# Fitting a minibinder to an AraC family regulator

A valine on a strand of the target, an AraC family transcriptional regulator from Rhodococcus, offers its backbone for hydrogen bonds. A 63-residue minibinder meets it with helices 1 and 3. All structures and binding changes here are computed, not measured.

Target: MTFTVVKAEPCLVGGFVVPGAEPGVFGESGDLTDFTLERLRLRKIRDLMAVFTCHPRVGWSAVFGYRLDDPDDLETGDSMIRVGERYAARFVPDGPSPDLYKDLWRQVEMAEKEGVINRAYTQELAVIPERGEPVLYISVV

Starting binder: MKSKEELLKKLKEAYKYAIKQFSGDESLVKDIENDEIDTRGLSPEAKGLLSTFLYFIKEIEKQ

Co-folded model of the target and the binder:
């Protein structure tokens, strides 16, 4: 389990809005997520970003897409979400795994279960580059 | 992998439910099905869901 608490910088993410996309949940409930990722792949978006937002009374939604350095670069018809400056536990891979991204979410689950992080349940950011290793930024209290 | 029809059904169910939850207006769901959409007064969340939904439906129907 490998994380560091950081003051994460704000960023903008553009892309597709997916309802019910709970962070760390995989399998059959992820069919819509898989469809969304396929659409991004067809657009040649190779460095993926995901912003998971916890909404009071409604639950989770996510924006899957790409980093925006300039709001004007948003693709026509796509949605934009801002992730503000916050304290986050930055999780990185801590060994070989057939699925590094899935393993990162297992690390997050274990860290919370062991009480070494206190999750805020506001927004979570996943950075999934085409080349290199994925990183999770988990908002903490 | 889902058939075109199964995927359309899954998309319609998920997005209509979510739009209802964010907007509080079930009649918008019916308007979406009939391609008669009035977006006035929609929350930013509902607008984003709607925009993605319409894009995905068009992509599937092109296949």

Each round alters the working design, the best binder so far, which stays unchanged unless substitutions are explicitly carried forward.

## Around target Phe35 and Pro19

Q: Binder Leu7 rests on target Phe35, Glu59 grazes target Arg39, and Lys2 has no steady partner. Do Lys2→Tyr, Leu7→Phe and Glu59→Asp weaken the interaction?

A: Yes, predicted binding falls sharply, and no reliable pose emerges. A larger ring may crowd Phe35, but no substitution is tested alone.

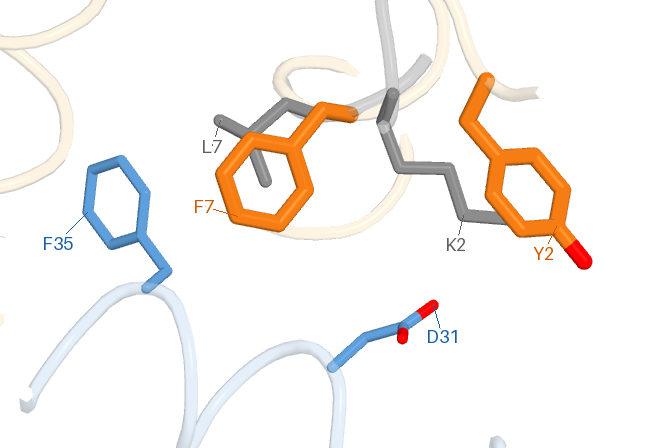
Leu7→Phe and Lys2→Tyr overlaid on the earlier pose, with old side chains gray, new ones orange, and target Asp31 and Phe35 blue. These views use one predicted model apiece and draw its polar contacts as dashes; some don't hold up in repeat predictions, and the text doesn't count them.

Q: Binder Phe22 lies against target His55 and Val58, while Ser51 hydrogen-bonds to target Gly77's backbone. Do Phe22→Glu and Ser51→Asn make a stronger binder or a weaker one?

A: A weaker one, as modelled. Glu22 finds no lasting contact, Asn51 only brushes Gly77, and binder Tyr15 leaves target Leu32. Losing both packing and a hydrogen bond probably accounts for it.

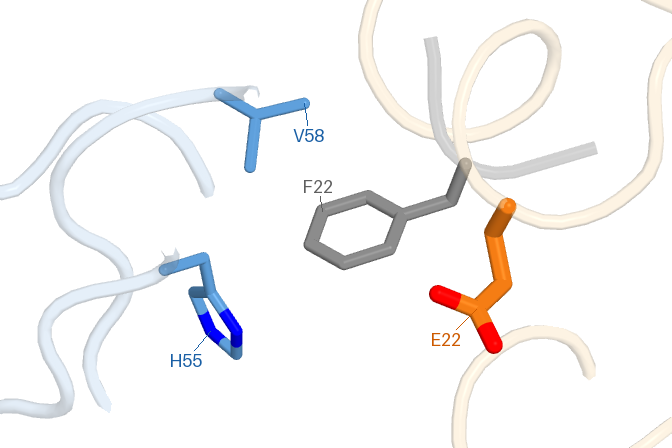
Phe22→Glu beside target His55 and Val58.

Q: Binder Lys10 forms a salt bridge with target Asp31, and Gln63 skims target Arg39. Are Lys10→Tyr and Gln63→Lys a good or bad idea?

A: A bad one; predicted binding drops. Tyr10 trades the bridge for contact with target Leu32, and Lys63 brings a positive charge near Arg39, which may repel it.

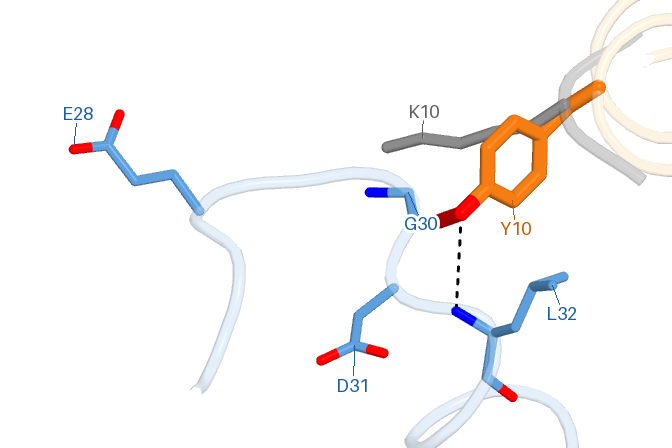
Lys10→Tyr near target Asp31 and Leu32.

Q: Binder Tyr15 hydrogen-bonds to target Val17's backbone and touches target Pro19 and Leu32. Ala18 also meets Pro19, and Glu59 grazes target Arg39. Can Tyr15→Asn, Ala18→Glu and Glu59→Trp beat the working design?

A: No, the prediction falls far short, with no dependable placement. Asparagine may lack tyrosine's reach, and glutamate is a poor match for nonpolar proline.

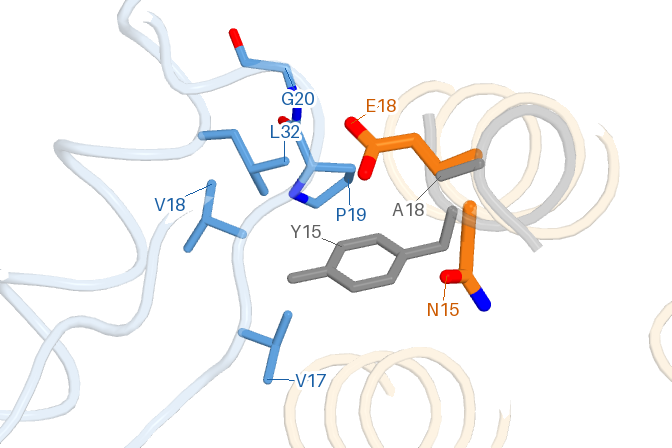
Ala18→Glu and Tyr15→Asn overlaid on the earlier pose, near target Val17, Pro19 and Leu32.

Q: Binder Phe56 nestles among target Phe16, Phe35, Thr36 and Arg39; Tyr15 bonds to target Val17; Phe22 meets target His55 and Val58. Would Tyr15→Ile, Phe22→Asp and Phe56→Leu be preferred?

A: No, the working design is predicted to bind far better. The variant's pose is uncertain, though removing three aromatic rings plausibly costs much of the packing.

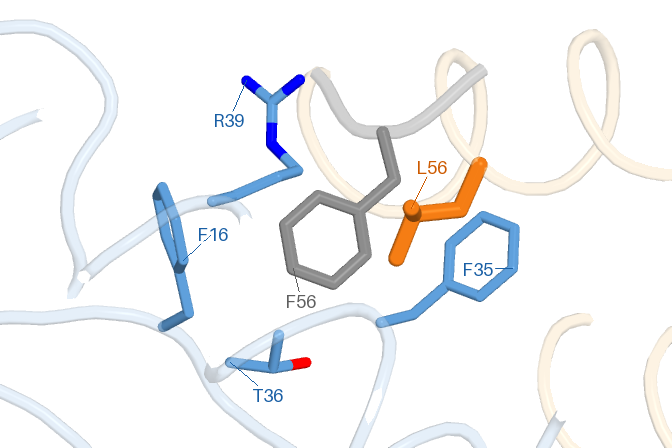
Phe56→Leu among target Phe16, Phe35, Thr36 and Arg39.

Q: Binder Ile60 leans on target Phe35, while Glu59 and Gln63 just reach target Arg39. Do Glu59→Gly, Ile60→Tyr and Gln63→Val loosen the interaction?

A: Yes, greatly, in a prediction that yields no convincing complex. Glycine may destabilize helix 3, and tyrosine may be too bulky here.

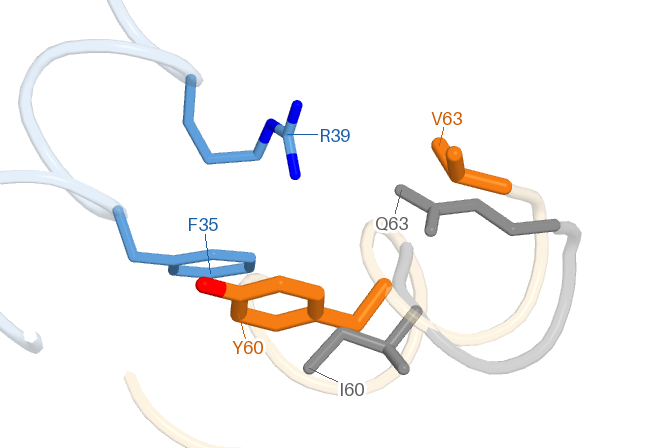
Ile60→Tyr and Gln63→Val overlaid on the earlier pose, by target Phe35 and Arg39.

Q: Binder Lys10 pairs with target Asp31, and Tyr15 spans target Val17, Pro19 and Leu32. Is the variant with Lys10→His and Tyr15→Gln stronger or weaker?

A: Much weaker by prediction, with its position unresolved. Histidine is usually uncharged and glutamine has no ring, so both the salt bridge and the packing may suffer.

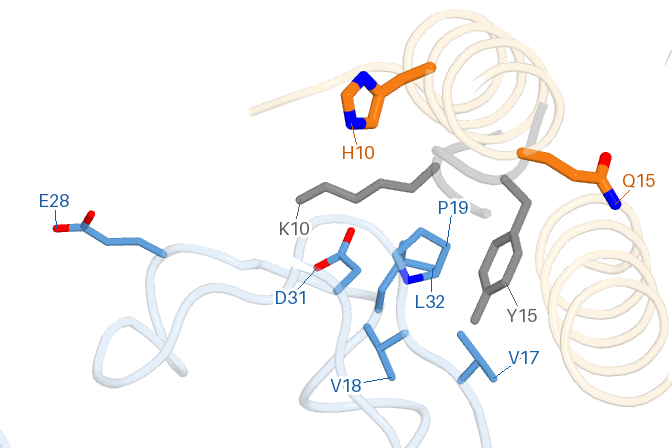
Tyr15→Gln and Lys10→His near target Val17, Pro19, Asp31 and Leu32.

## Helix 3, from target His55 to Arg39

Q: Binder Glu45 touches target His55, while Tyr15 and Ser51 bond to the target backbone at Val17 and Gly77, respectively. Are Tyr15→Asp, Glu45→His and Ser51→Pro good or bad for binding?

A: Bad; computed binding drops steeply, leaving no trustworthy pose. Proline probably distorts helix 3, and aspartate brings charge to a nonpolar patch. His45 cannot be judged separately.

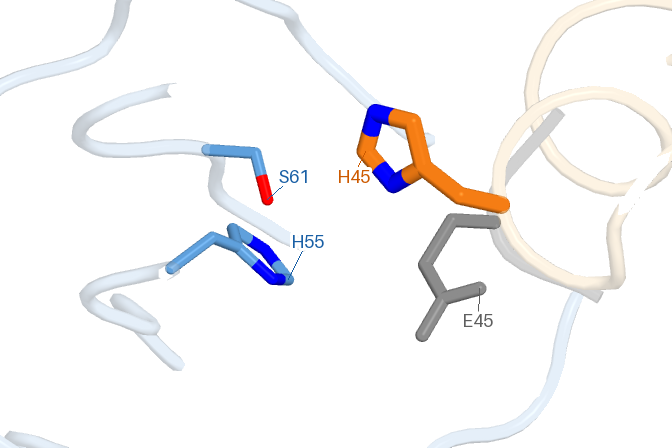
Glu45→His overlaid on the earlier pose, beside target His55 and Ser61.

Q: Binder Phe22 and Glu45 both contact target His55, with Phe22 also reaching target Val58. Can a variant with Phe22→Asp and Glu45→Phe out-bind the working design?

A: Yes, it is predicted to, and both substitutions carry forward. Phe45 settles against target Val17, His55, Val58 and Ser61. Binder Asp22 and Gln21 gain backbone hydrogen bonds with target Arg57, although Tyr15 loses target Leu32. The new ring plausibly takes over and extends the old one's role, compensation that earlier replacements of Phe22 lack.

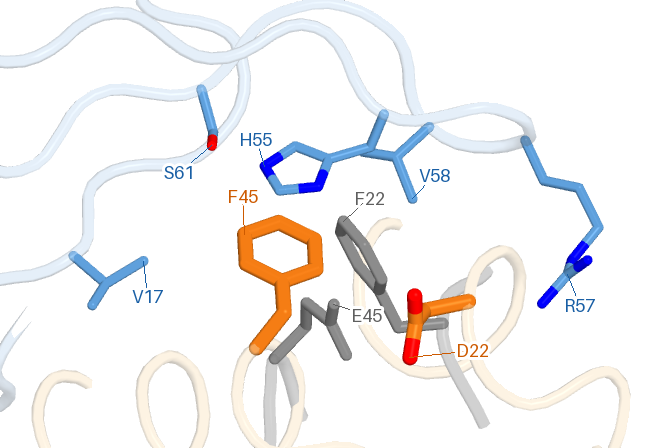
Glu45→Phe and Phe22→Asp with target Val17, His55, Arg57, Val58 and Ser61.

Q: Binder Glu59 now forms a salt bridge with target Arg39, and Ser51 still bonds to target Gly77. Would Ser51→Gly and Glu59→Leu engage the target better?

A: No, the prediction strongly favors the working design and cannot place the variant reliably. Neither new side chain can supply those polar interactions, a likely cause.

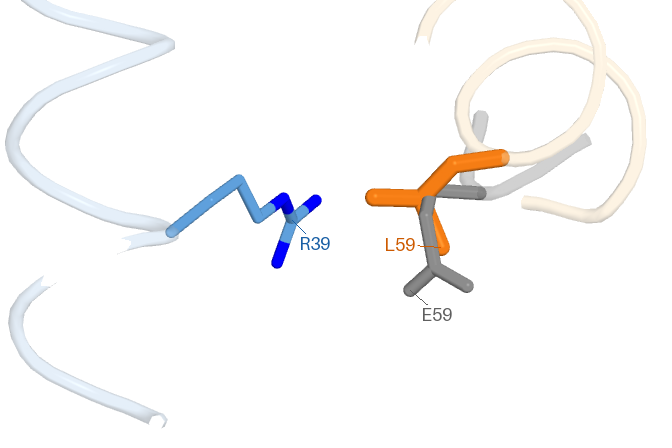
Glu59→Leu beside target Arg39.

Q: Binder Leu49 covers target Val17 and Pro19, and Phe56 meets target Phe16, Phe35 and Thr36. Do Leu49→Ile and Phe56→Pro weaken binding?

A: Yes, severely as modelled, with no clear bound arrangement. Proline removes a well-seated ring and probably kinks the helix, obscuring any effect of isoleucine.

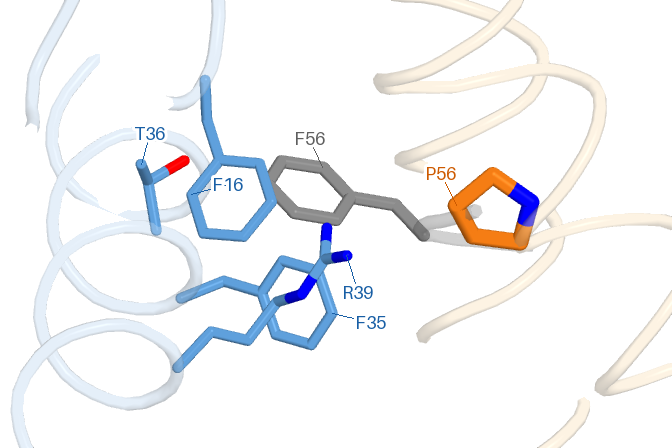
Phe56→Pro among target Phe16, Phe35, Thr36 and Arg39.

## The target's Val17 strand and nearby loops

Q: Binder Lys10 pairs with target Asp31, and Leu49 sits on target Val17 and Pro19. Do Lys10→Arg and Leu49→Tyr give a stronger or weaker binder?

A: A far weaker one, by prediction. Yet Arg10 keeps the salt bridge, and Tyr49 keeps its partners while adding a hydrogen bond to target Ser61. Binder Phe45 loses target Val58, hinting at crowding, but the contacts hardly explain so large a drop.

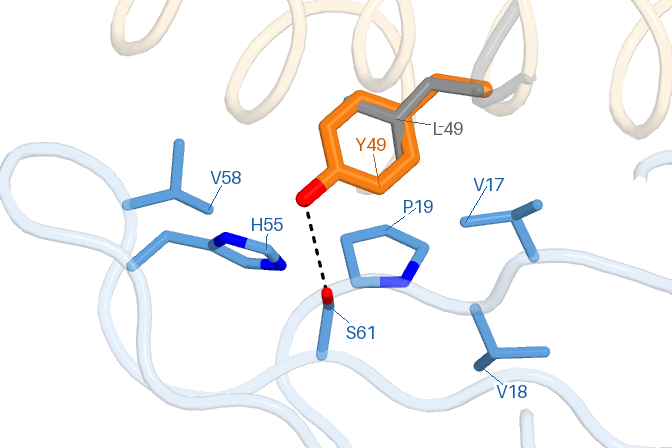
Leu49→Tyr near target Val17, Pro19, Val58 and Ser61.

Q: Binder Leu7 touches target Phe35, and Tyr15 holds target Val17 and Pro19. Are Leu7→Glu and Tyr15→Gly a good move or a bad one?

A: A bad one; expected affinity plunges and the pose is undetermined. Helix 1 probably loses nonpolar surface at both positions, along with tyrosine's hydrogen bond.

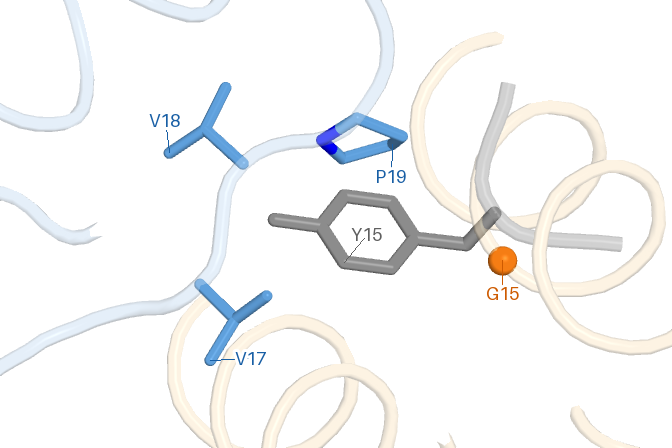
Tyr15→Gly overlaid on the earlier pose, along target Val17, Val18 and Pro19.

Q: Binder Phe45 fits among target Val17, His55, Val58 and Ser61, and Tyr55 rests on target Phe16. Can Phe45→Trp with Tyr55→Phe outdo the working design?

A: No, modelled binding falls far short, without a credible pose. Tryptophan may be too large, or Tyr55's hydroxyl may matter in a way the contacts do not reveal.

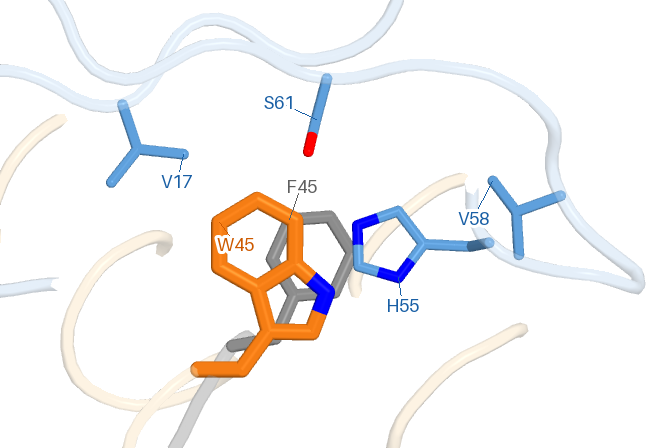
Phe45→Trp among target Val17, His55, Val58 and Ser61.

Q: Binder Gln21 has a backbone hydrogen bond with target Arg57, and Gly48 lightly touches target Val17 and Ser79. Would Gln21→Tyr and Gly48→Glu be preferred?

A: No, the working design is expected to bind much better. The variant finds no assured position, perhaps because glutamate cannot fit where glycine faces the target's strands.

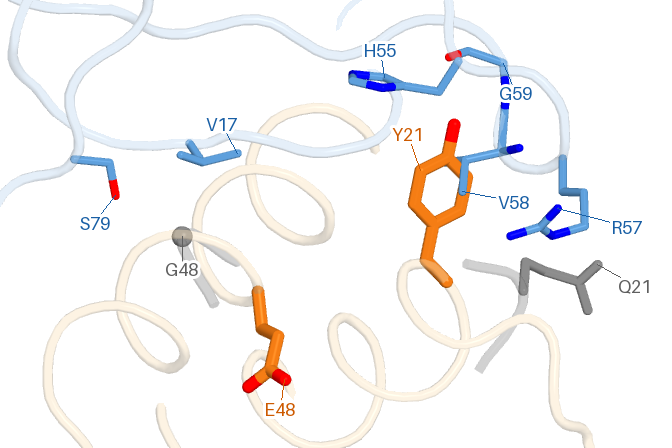
Gln21→Tyr and Gly48→Glu overlaid on the earlier pose, near target Val17, Arg57 and Ser79.

Q: Binder Ala14 grazes target Pro19 and Leu32, while Ile37, in a loop, and Ile57, in helix 3, lack steady target contacts. Do Ala14→Ser, Ile37→Val and Ile57→Leu weaken the interaction?

A: No, the predicted interaction tightens, and all three carry forward. Ser14 only brushes Pro19, the other two remain off the interface, and binder Gln21 gains contact with target Val58. The helices may settle differently, but direct contacts explain little.

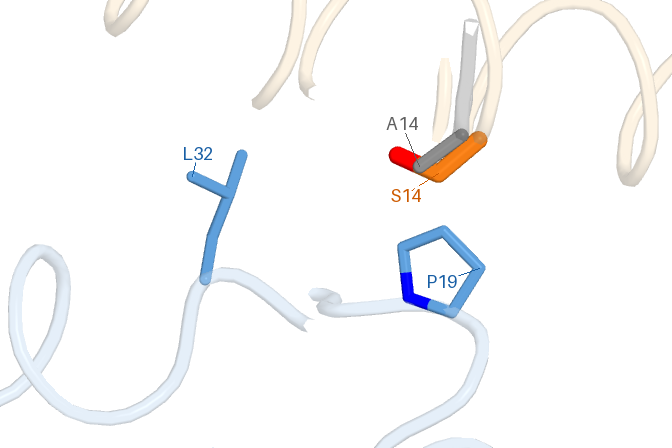
Ala14→Ser near target Pro19 and Leu32.

Q: Binder Leu11 and Tyr15 now both touch target Leu32, Tyr15 also holds target Val17 and Pro19, and binder Tyr17 skims target Val58. Do Leu11→Met, Tyr15→His and Tyr17→Gln make binding stronger or weaker?

A: Much weaker, as computed. Met11 keeps Leu32, while His15 loses it but retains Pro19 and the Val17 hydrogen bond. Gln17 disengages. Binder Leu7 gains target Asp31, but Lys10 loses target Leu32 and Gln21 its bond to target Arg57. Preserving the Val17 bond is apparently not enough.

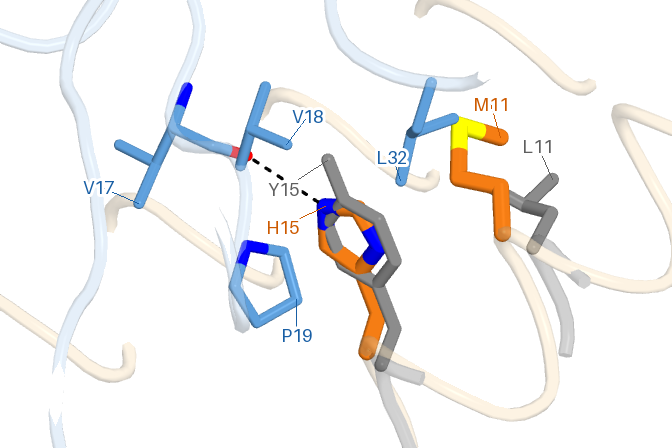
Tyr15→His and Leu11→Met beside target Val17, Pro19 and Leu32.

Q: Binder Lys10 lies along target Leu32, and Leu49 covers target Val17 and Pro19. Are Lys10→Ala and Leu49→Ala good or bad for binding?

A: Bad; predicted affinity drops sharply. Ala10 touches target Gly30 and Leu32, but Ala49 reaches only Pro19. Despite new contacts from binder Lys2, Ser14 and Tyr17, Tyr15 loses target Val17 and Pro19, and Gln21 its bond to target Arg57. Leucine's bulk may help keep the interface aligned.

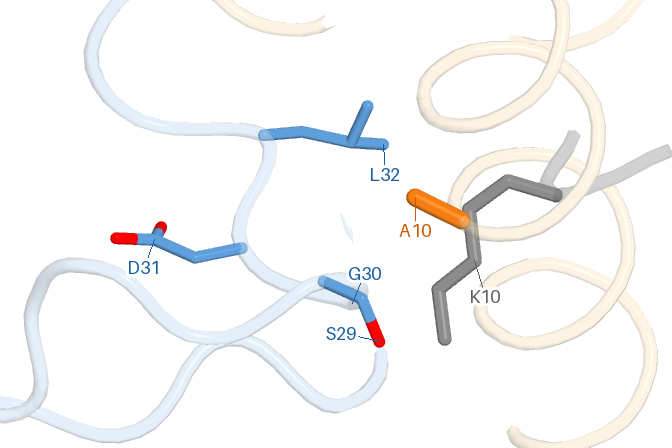
Lys10→Ala near target Gly30, Asp31 and Leu32.

## The whole interface

The best design combines Ala14→Ser, Phe22→Asp, Ile37→Val, Glu45→Phe and Ile57→Leu. Its interface is confidently modelled, and it is predicted to bind far better than the start.

Final binder: MKSKEELLKKLKESYKYAIKQDSGDESLVKDIENDEVDTRGLSPFAKGLLSTFLYFLKEIEKQ

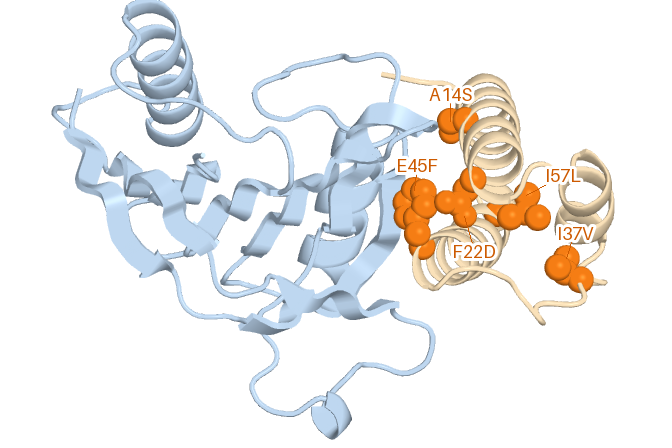
The final complex, with the target pale blue, the binder pale orange and changed side chains as orange spheres.

The predictions favor hydrogen bonds to the target's backbone surrounded by closely fitted nonpolar side chains. Binder Tyr15 and Thr52 bond to target Val17, Ser51 to target Gly77, and Gln21 and Asp22 to target Arg57. Phenylalanine at binder position 45 and leucine at 49 cover the Val17 strand. Aromatic Tyr55 and Phe56 meet target Phe16, while aliphatic Leu7 and Ile60 meet target Phe35, and Leu11 target Leu32.

Because substitutions come in groups, each warning is tentative. The predictions disfavor replacing binder Tyr15 or Phe56, resizing Leu49, enlarging Phe45 or Gly48, putting proline or extra glycine in helix 3, and placing positive charge beside target Arg39.